# Antibody side chains at the surface of a rubredoxin-like protein

The target is a rubredoxin-like domain-containing protein from Weeksellaceae.

Target sequence: MIEYNCRVCGFNIFPDEFWEDESPTYLICPCCGCESGNDDYKIDSIKQYRDIWISKGAKWFNPKEIPEDWHLEEQLEKIPTKFR

Starting antibody Fv, numbered sequentially along each chain: VH: DVQLQESGPSLVKPSQTLSLTCSVTGDSISNKAWSWIRKFPGNRLEYMGYVDIGGGTRYNPSLKSRISITRDTSKNQYYLDLNSVTTEDTATYYCANRALLYWGQGTLVTVSA VL: DIVLTQSPATLSVTPGNSVSLSCRASQSVRFYLHWYQQKSHESPRLLIKAASHRMSGIPSRFSGSGSGTDFTLSINSVETEDFGMYFCQQSSRRLITFGGGTKLEIK

Modelled complex:
């Protein structure tokens, strides 16, 4: 299955892909900076990355890609349940 | 402080298999994905491939029929095998993590009759 | 494959002056462009991740900019320790590719 949502922060990178058929793409999330396959392979790593990212103010890794009217809580709801 | 060190022969004859070892300290290799990169004479860098956390591999299509990357988690080592080498495979070979943040010092391998 | 073209091939500079190194991609790589320094007899060192993110321990005189196909590494007030090779690398596709490099040398 193709994963379009960052496992850490829920950002949807469509039409690009974070994971394809259990194979990471190693793309860096423009929101949280998480690299698929490096930072998000294990649930403990995902949670640790998220906690650190939030503790630093949940800043965008690439601010030029911030959507209009972006809200952290709404995006976190897009994290697949198994990665929360 | 993750450290990587390449080891293996510095001279390989054409048609043979080039085999290199990367020894990793400071982390378990089962926690990361690990790469091989080479630098040809003239400073051209080529990404060769990687082995992921689950043991799966991906290779540069130009090398796909000749390359194998494997690992031994009990020795904390991963390996490069490049089959049927020619003089065009003469290069400095580097091991690195997949993010290309931690690199070994590099080892020059010459392919010559 | 995405081809990265670096220019100039060689850049001669007097220490204290500022320089800009160019990397141009054959297709858009968005912000997935990274910069490395390699000095003689050393392995590559990651300077700038994702177009503009300076790595920890890298002096503030190094900065990166650009997106899409055109990227620049800037070095303000070049120091003697900065001489060496500089490579760009893209990760926007599954196959990583590198630029051909720019040699930064003392004038």
């Amino acid at each position: 299955m193709i994963e379009y949502n960052c496992r850490v922060c829920g950002f949807n990178i469509f039409p690009d892909e974070f994971w394809e058929d259990e194979s990471p793409t190693y793309l860096i999330c423009p929101c949280c900076g998480c690299e698929s396959g490096n930072d998000d392979y294990k649930i403990d790593s995902i949670k640790q990355y998220r906690d650190i990212w939030i503790s630093k103010g949940a800043k965008w890794f690439n601010p030029k890609e911030i959507p209009e009217d972006w809200h952290l809580e709404e995006q976190l709801e897009k994290i697949p349940t198994k990665f929360r | 402080d993750v450290q990587l060190q390449e080891s293996g022969p510095s001279l390989v004859k054409p048609s043979q298999t080039l085999s290199l070892t990367c020894s990793v300290t400071g982390d378990s290799i089962s926690n990361k994905a690990w790469s091989w990169i080479r630098k040809f004479p003239g400073n051209r860098l080529e990404y060769m491939g990687y082995v992921d956390i689950g043991g799966g591999t991906r290779y540069n299509p130009s090398l796909k029929s000749r390359i194998s990357i494997t690992r031994d988690t009990s020795k904390n080592q991963y390996y490069l095998d490049l089959n049927s080498v020619t003089t065009e495979d003469t290069a400095t070979y580097y091991c690195a993590n997949r993010a290309l943040l931690y690199w070994g010092q590099g080892t020059l391998v010459t392919v010559s009759a | 494959d995405i081809v990265l073209t670096q220019s100039p091939a060689t850049l001669s500079v007097t220490p204290g002056n500022s320089v800009s190194l160019s990397c141009r991609a054959s297709q858009s790589v968005r912000f997935y462009l990274h910069w490395y320094q390699q000095k003689s007899h050393e392995s590559p060192r990651l300077l700038i991740k994702a177009a503009s993110h300076r790595m920890s321990g890298i002096p503030s005189r190094f900065s990166g900019s650009g997106s899409g196909t055109d990227f620049t590494l800037s070095i303000n007030s070049v120091e003697t320790e900065d001489f060496g090779m500089y490579f760009c690398q893209q990760s926007s596709r599954r196959l990583i590719t590198f630029g051909g490099g720019t040699k930064l040398e003392i004038k």

All structures here are modelled, and every statement about binding is a prediction drawn from them, not a measurement.

## The CDR3 loops and the interface rim

The first candidate, heavy A99S + light S92A, is predicted to strengthen binding. Before and after, heavy 99 only grazes target E35, and light 92 only grazes target L27. One site gains a hydroxyl and the other loses one, but the contacts do not explain the improvement. This candidate becomes the template, the design on which further edits are made.

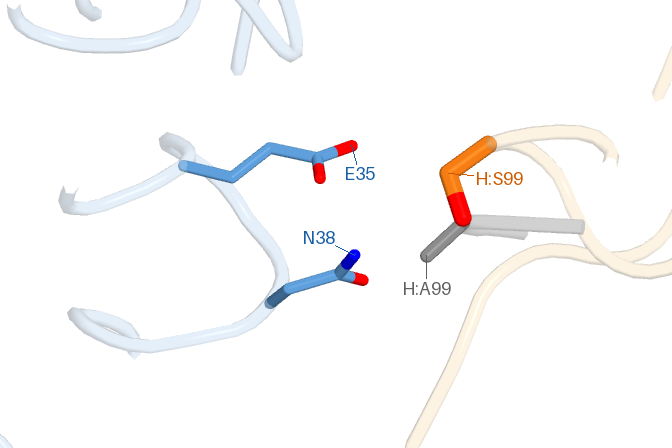
Heavy A99S near target E35 and N38, with the old side chain gray, the new one orange and target residues blue. Here and below, any dashes link polar atoms that lie close in one sampled model; the text counts only contacts that most of the models share.

Heavy I53Q + light R94S leaves predicted binding about the same. Heavy Q53 still rests against target Y41 and adds a hydrogen bond to the backbone of target G37, while light S94 gives up the salt bridge to target E20. The changes may offset each other, or both may matter little. Neither is kept.

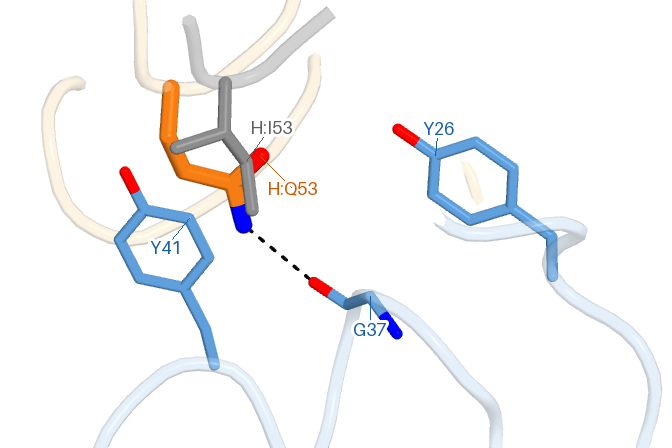
Heavy I53Q with target Y26, G37 and Y41.

Heavy I53F + light F31Y is expected to neither help nor hurt. Heavy F53 spreads over target W19, P24, G37 and Y41. Light Y31 leaves target F61 and N62 and hydrogen-bonds to the backbone of target I28, while light Y32 trades that same bond for one to target D16. The broader, rearranged contacts bring no net gain, and the template stands.

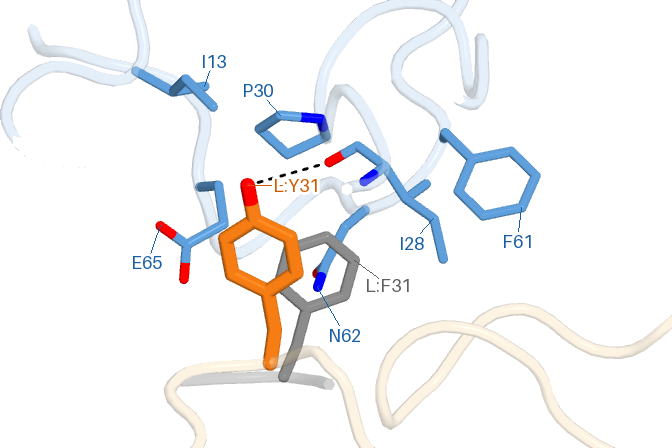
Light F31Y with target I28, P30, F61, N62 and E65.

With light K49G + light R94D, predicted binding is much weaker. The complex cannot be modelled reliably, so only the old contacts offer clues. Glycine removes the light 49 side chain that lay against target I28, and aspartate puts a negative charge where light R94 paired with target E20. Lost packing and charge repulsion are both plausible causes. The edits are dropped.

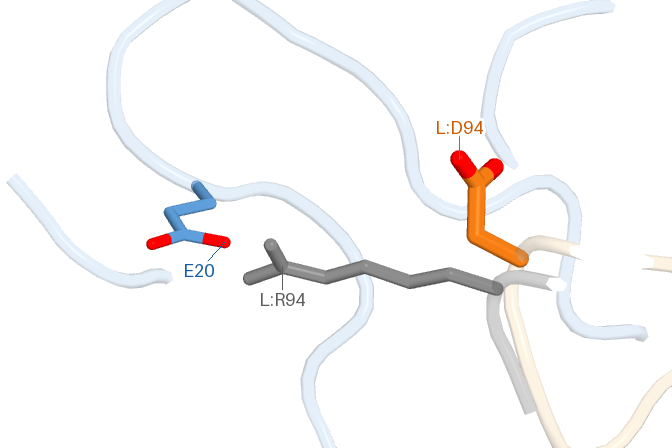
Light R94D and target E20.

## Heavy CDR2 and the CDR3 loops

Heavy G56K + heavy L101E is expected to enhance affinity. Neither position makes a lasting contact with the target, before or after. The new charges might act through loop shape or longer-range electrostatics, but the contacts give no explanation. Both edits join the template.

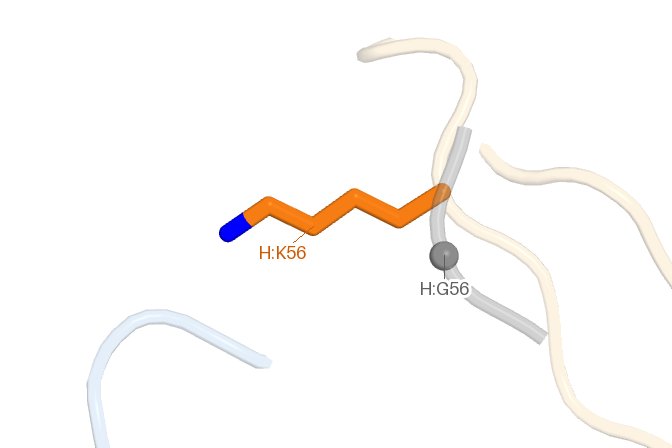
Heavy G56K, with no target residue close enough to draw.

Heavy G54D + light A92G is predicted to weaken binding. Both positions remain marginal, beside target Y41 and L27 respectively. Elsewhere, light R30 loses its salt bridge to target E65 and light F31 leaves target F61 and N62, although other light contacts form. Removing one glycine and introducing another may alter the shapes the loops prefer. The template is unchanged.

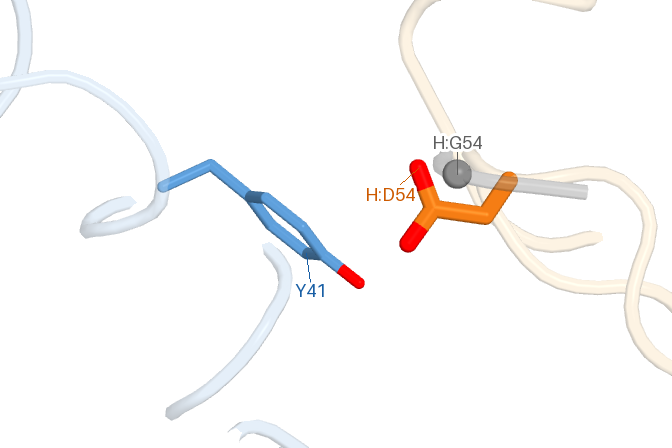
Heavy G54D beside target Y41.

Heavy R98Q + light S91D is expected to reduce affinity sharply. Heavy Q98 lies against target Y26 as the arginine did, and light 91 still only brushes target L27, so the contacts reveal little. The pair removes a positive charge and adds a negative one, which may suit this acidic target poorly. It is set aside.

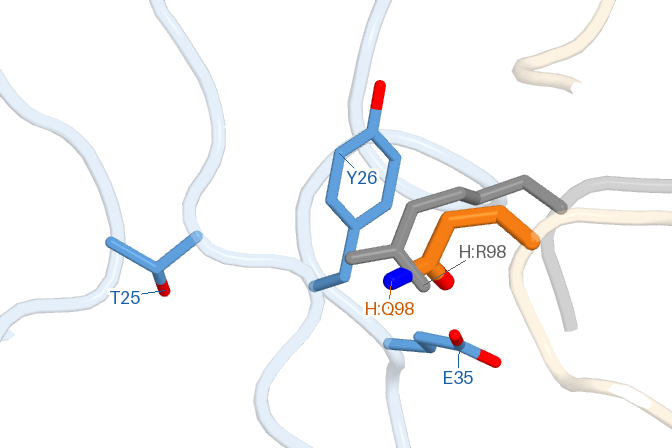
Heavy R98Q with target T25, Y26 and E35.

## Light CDR1, light CDR2 and their surroundings

For heavy I53L + light R30K + light Y32W, predicted binding is stronger. Light W32 preserves the packing on target L27 and I28 and the hydrogen bond to the I28 backbone, and its larger ring also reaches target I13 and D16. Light K30 keeps the salt bridge to target D16 but not the one to E65, and heavy L53 stays on target Y41. The wider coverage by tryptophan is the likeliest benefit, though no edit is tested alone. All three enter the template.

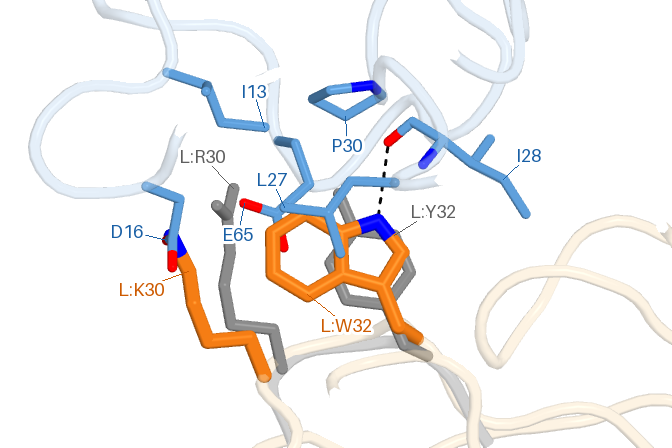
Light Y32W and light R30K with target I13, D16, L27, I28 and E65.

Heavy R98S + light K49T is expected to hurt badly. Heavy S98 still touches target Y26 and even gains a hydrogen bond to target E35, while light T49 keeps target F61 but loses I28. Two long, positive side chains have become short and neutral, and the new bond apparently cannot make up for their reach or charge. The template keeps both originals.

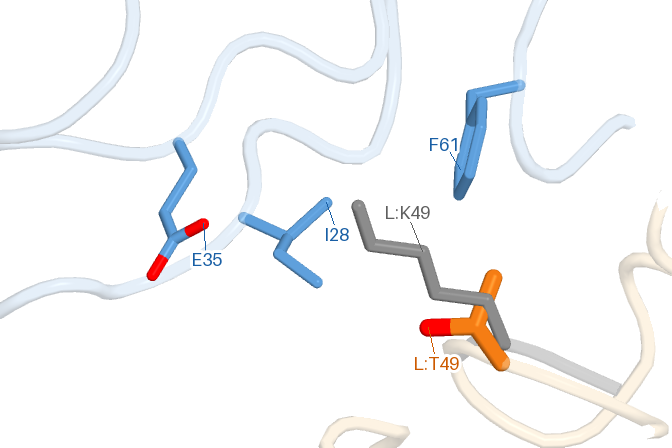
Light K49T with target I28, E35 and F61.

Heavy S30D + heavy K32Y + light H53L makes little difference to predicted affinity. Heavy 30 remains out of contact, and heavy Y32 only skims target N38, where the lysine packed. Light L53 sits against target F61 just as the histidine did, suggesting that a nonpolar side chain can stand in for the ring. None is carried forward.

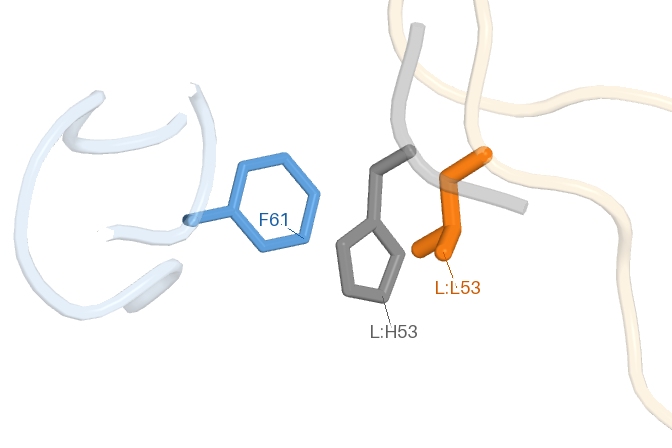
Light H53L beside target F61.

## Light CDR3 and the patches around target Y26 and I28

With heavy G54I + light R94T, predicted binding is essentially unchanged. Heavy I54 hardly reaches target Y41. Light T94 loses the salt bridge to target E20 and the hydrogen bonds to target S23 and the P24 backbone. Together with the earlier serine, this suggests that the arginine's network is worth less than it appears, perhaps because water competes for such polar contacts. The template stays.

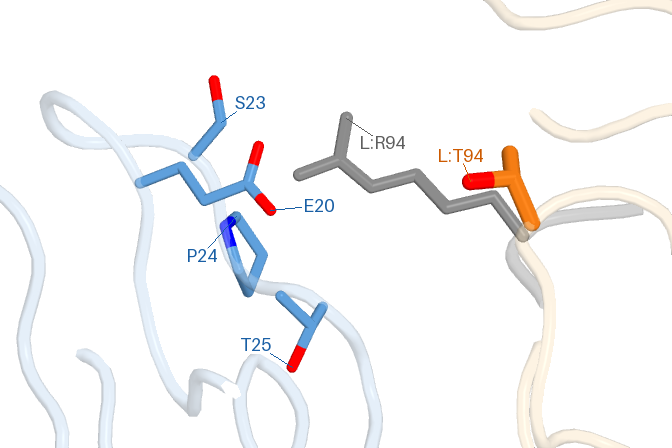
Light R94T with target E20, S23, P24 and T25.

Heavy Y50F + heavy R98M + light S52N is expected to reduce affinity. Both heavy positions still meet target Y26, and light N52 gains a hydrogen bond to target N62. The bonds from heavy N31 to target K42 and from light R94 to the target P24 backbone disappear. Methionine has much of arginine's length but lacks its charged guanidinium group, making heavy 98 a reasonable suspect. The candidate is discarded.

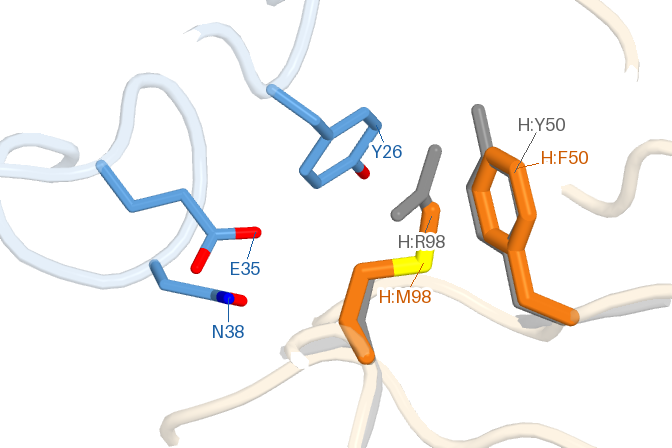
Heavy R98M and heavy Y50F with target Y26, E35 and N38.

Light K30R + light W32Y + light H53N is predicted to weaken binding greatly. The first two edits restore starting residues: light R30 regains target E65, while light Y32 no longer covers target I13 and D16. Light N53 still touches target F61, but the backbone of light A50 loses its hydrogen bond to target N62. The drop is larger than the earlier gain that came with tryptophan, so a small polar amide against target F61 may share the blame. The template is retained.

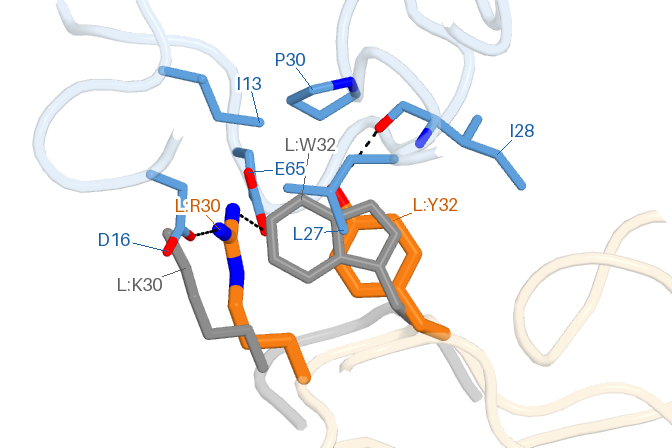
Light W32Y and light K30R with target I13, D16, L27, I28 and E65.

## Heavy CDR1 and the aromatic contacts

Heavy N31D + light S52A is expected to leave affinity about where it is. Heavy D31 exchanges a hydrogen bond to target K42 for packing on target Y41, and forms no salt bridge despite its charge. Light A52 loses a faint contact with target N62. Both positions appear tolerant, and neither edit is adopted.

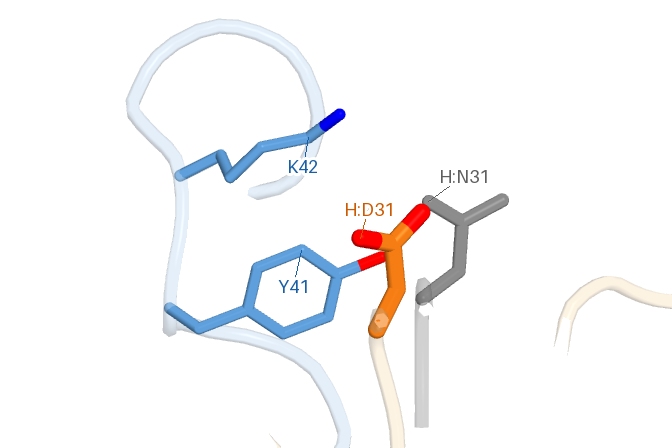
Heavy N31D with target Y41 and K42.

Heavy Y50R + heavy R98K gives far weaker predicted binding. Both new side chains touch target Y26, and heavy D52 gains a hydrogen bond to it, but heavy N31 and K32 let go of target K42 and N38. Lysine keeps the charge at heavy 98 but lacks the flat guanidinium group that can stack on a ring. That difference, the loss of the aromatic at heavy 50, or both may be responsible. The template does not change.

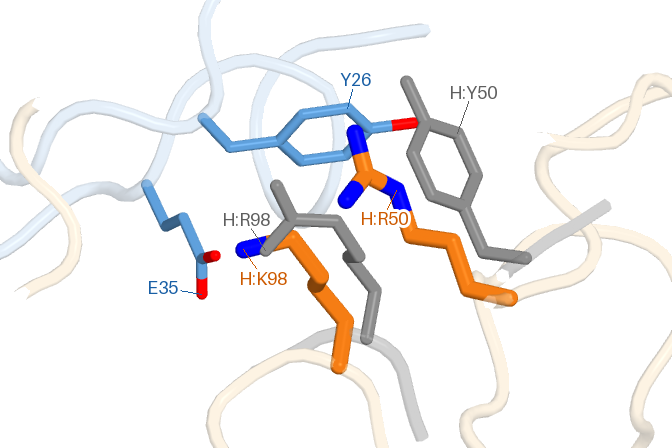
Heavy R98K and heavy Y50R with target Y26 and E35.

Heavy E101Q + light W32N + light H53N is expected to hurt severely. Light N32 scarcely reaches target L27 and I28, and it loses target I13, D16 and the hydrogen bond to the I28 backbone. Heavy 101 remains out of contact, and light N53 stays on target F61. Removing the tryptophan is the most visible damage, but light H53N again accompanies a large loss and may contribute. These edits are left behind.

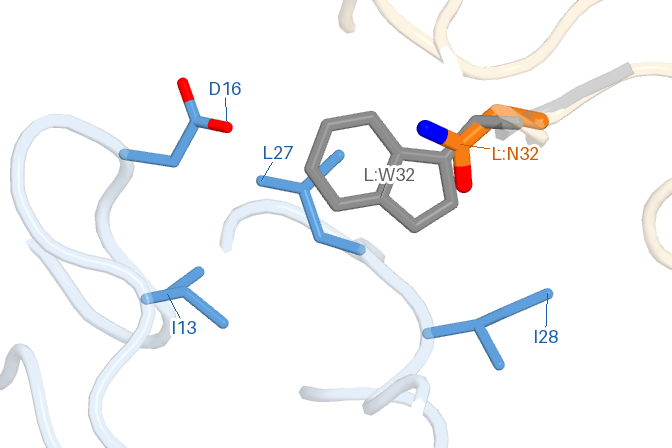
Light W32N with target I13, D16, L27 and I28.

## Heavy CDR2 and the CDR3 margins

Predicted affinity holds about level with heavy Y50F + light A92Y. Heavy F50 keeps its place on target Y26, and light Y92 reaches target D16 with packing and a hydrogen bond. The hydroxyl at heavy 50 therefore looks dispensable, which adds to the suspicion that heavy R98M caused the loss in the earlier candidate containing heavy Y50F. Neither edit is kept.

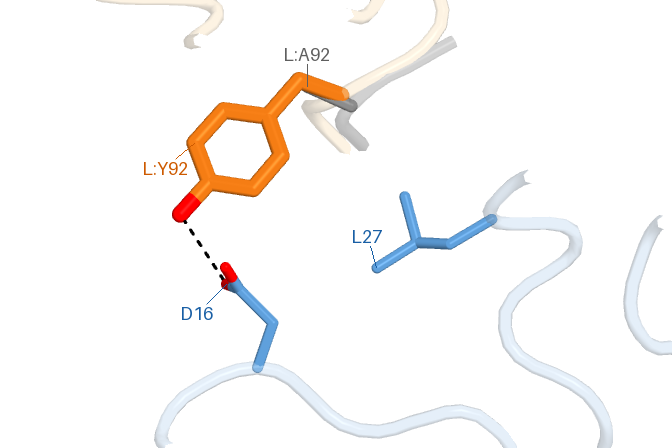
Light A92Y with target D16 and L27.

Heavy L53Q + heavy S99N is predicted to neither strengthen nor weaken binding. Heavy Q53 again bonds to the backbone of target G37 while resting on Y41. Heavy N99 settles against target E35, and heavy K32 gains a hydrogen bond to the target N38 backbone. The new polar contacts may only repay the cost of displacing water, and the template stands.

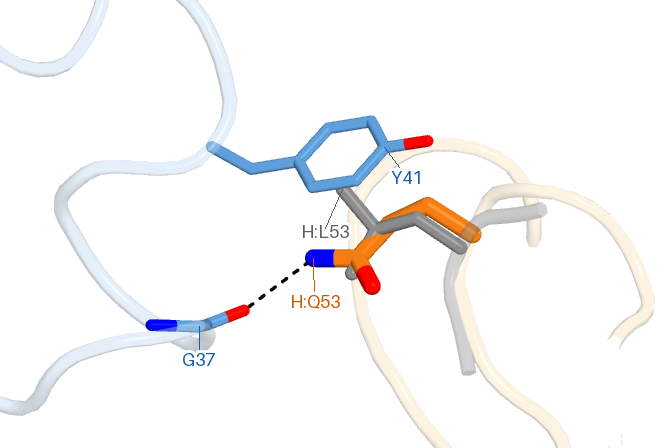
Heavy L53Q with target G37 and Y41.

## The whole interface

The best design is the last template, carrying heavy I53L + G56K + S99 from A99S + L101E and light R30K + Y32W + S92A. Its predicted binding is much stronger than that of the start, and its interface is modelled with confidence.

Final sequence: VH: DVQLQESGPSLVKPSQTLSLTCSVTGDSISNKAWSWIRKFPGNRLEYMGYVDLGGKTRYNPSLKSRISITRDTSKNQYYLDLNSVTTEDTATYYCANRSLEYWGQGTLVTVSA VL: DIVLTQSPATLSVTPGNSVSLSCRASQSVKFWLHWYQQKSHESPRLLIKAASHRMSGIPSRFSGSGSGTDFTLSINSVETEDFGMYFCQQSARRLITFGGGTKLEIK

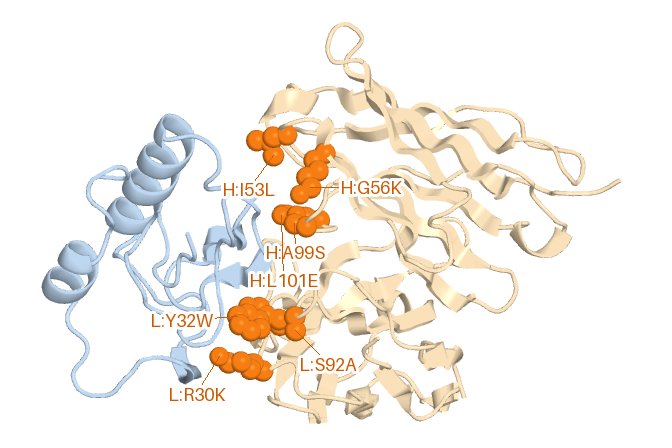
The final complex, with the target pale blue, the binder pale orange and the side chains that differ from the start as orange spheres.

Because the edits come in groups, the role of each position is an inference. On the light chain, the predictions favor a large aromatic at 32, with tryptophan covering target I13, D16, L27 and I28 and bonding to the I28 backbone. They also favor lysine at light 49 against target I28 and F61, and histidine or leucine at light 53 against target F61. A basic residue at light 30 pairs with target D16. On the heavy chain, they favor arginine at 98 and an aromatic ring at 50, both against target Y26. Every candidate that replaces heavy R98, light K49 or light W32 has weaker predicted binding.

Heavy 31 and 53 and light 94 appear more permissive, and extra hydrogen bonds at the rim bring no clear predicted gain. The predictions argue against shrinking light 32 or 49, substituting heavy R98, and placing arginine at heavy 50 or asparagine at light 53. They also counsel caution with aspartate at heavy 54, light 91 or light 94, near this acidic target.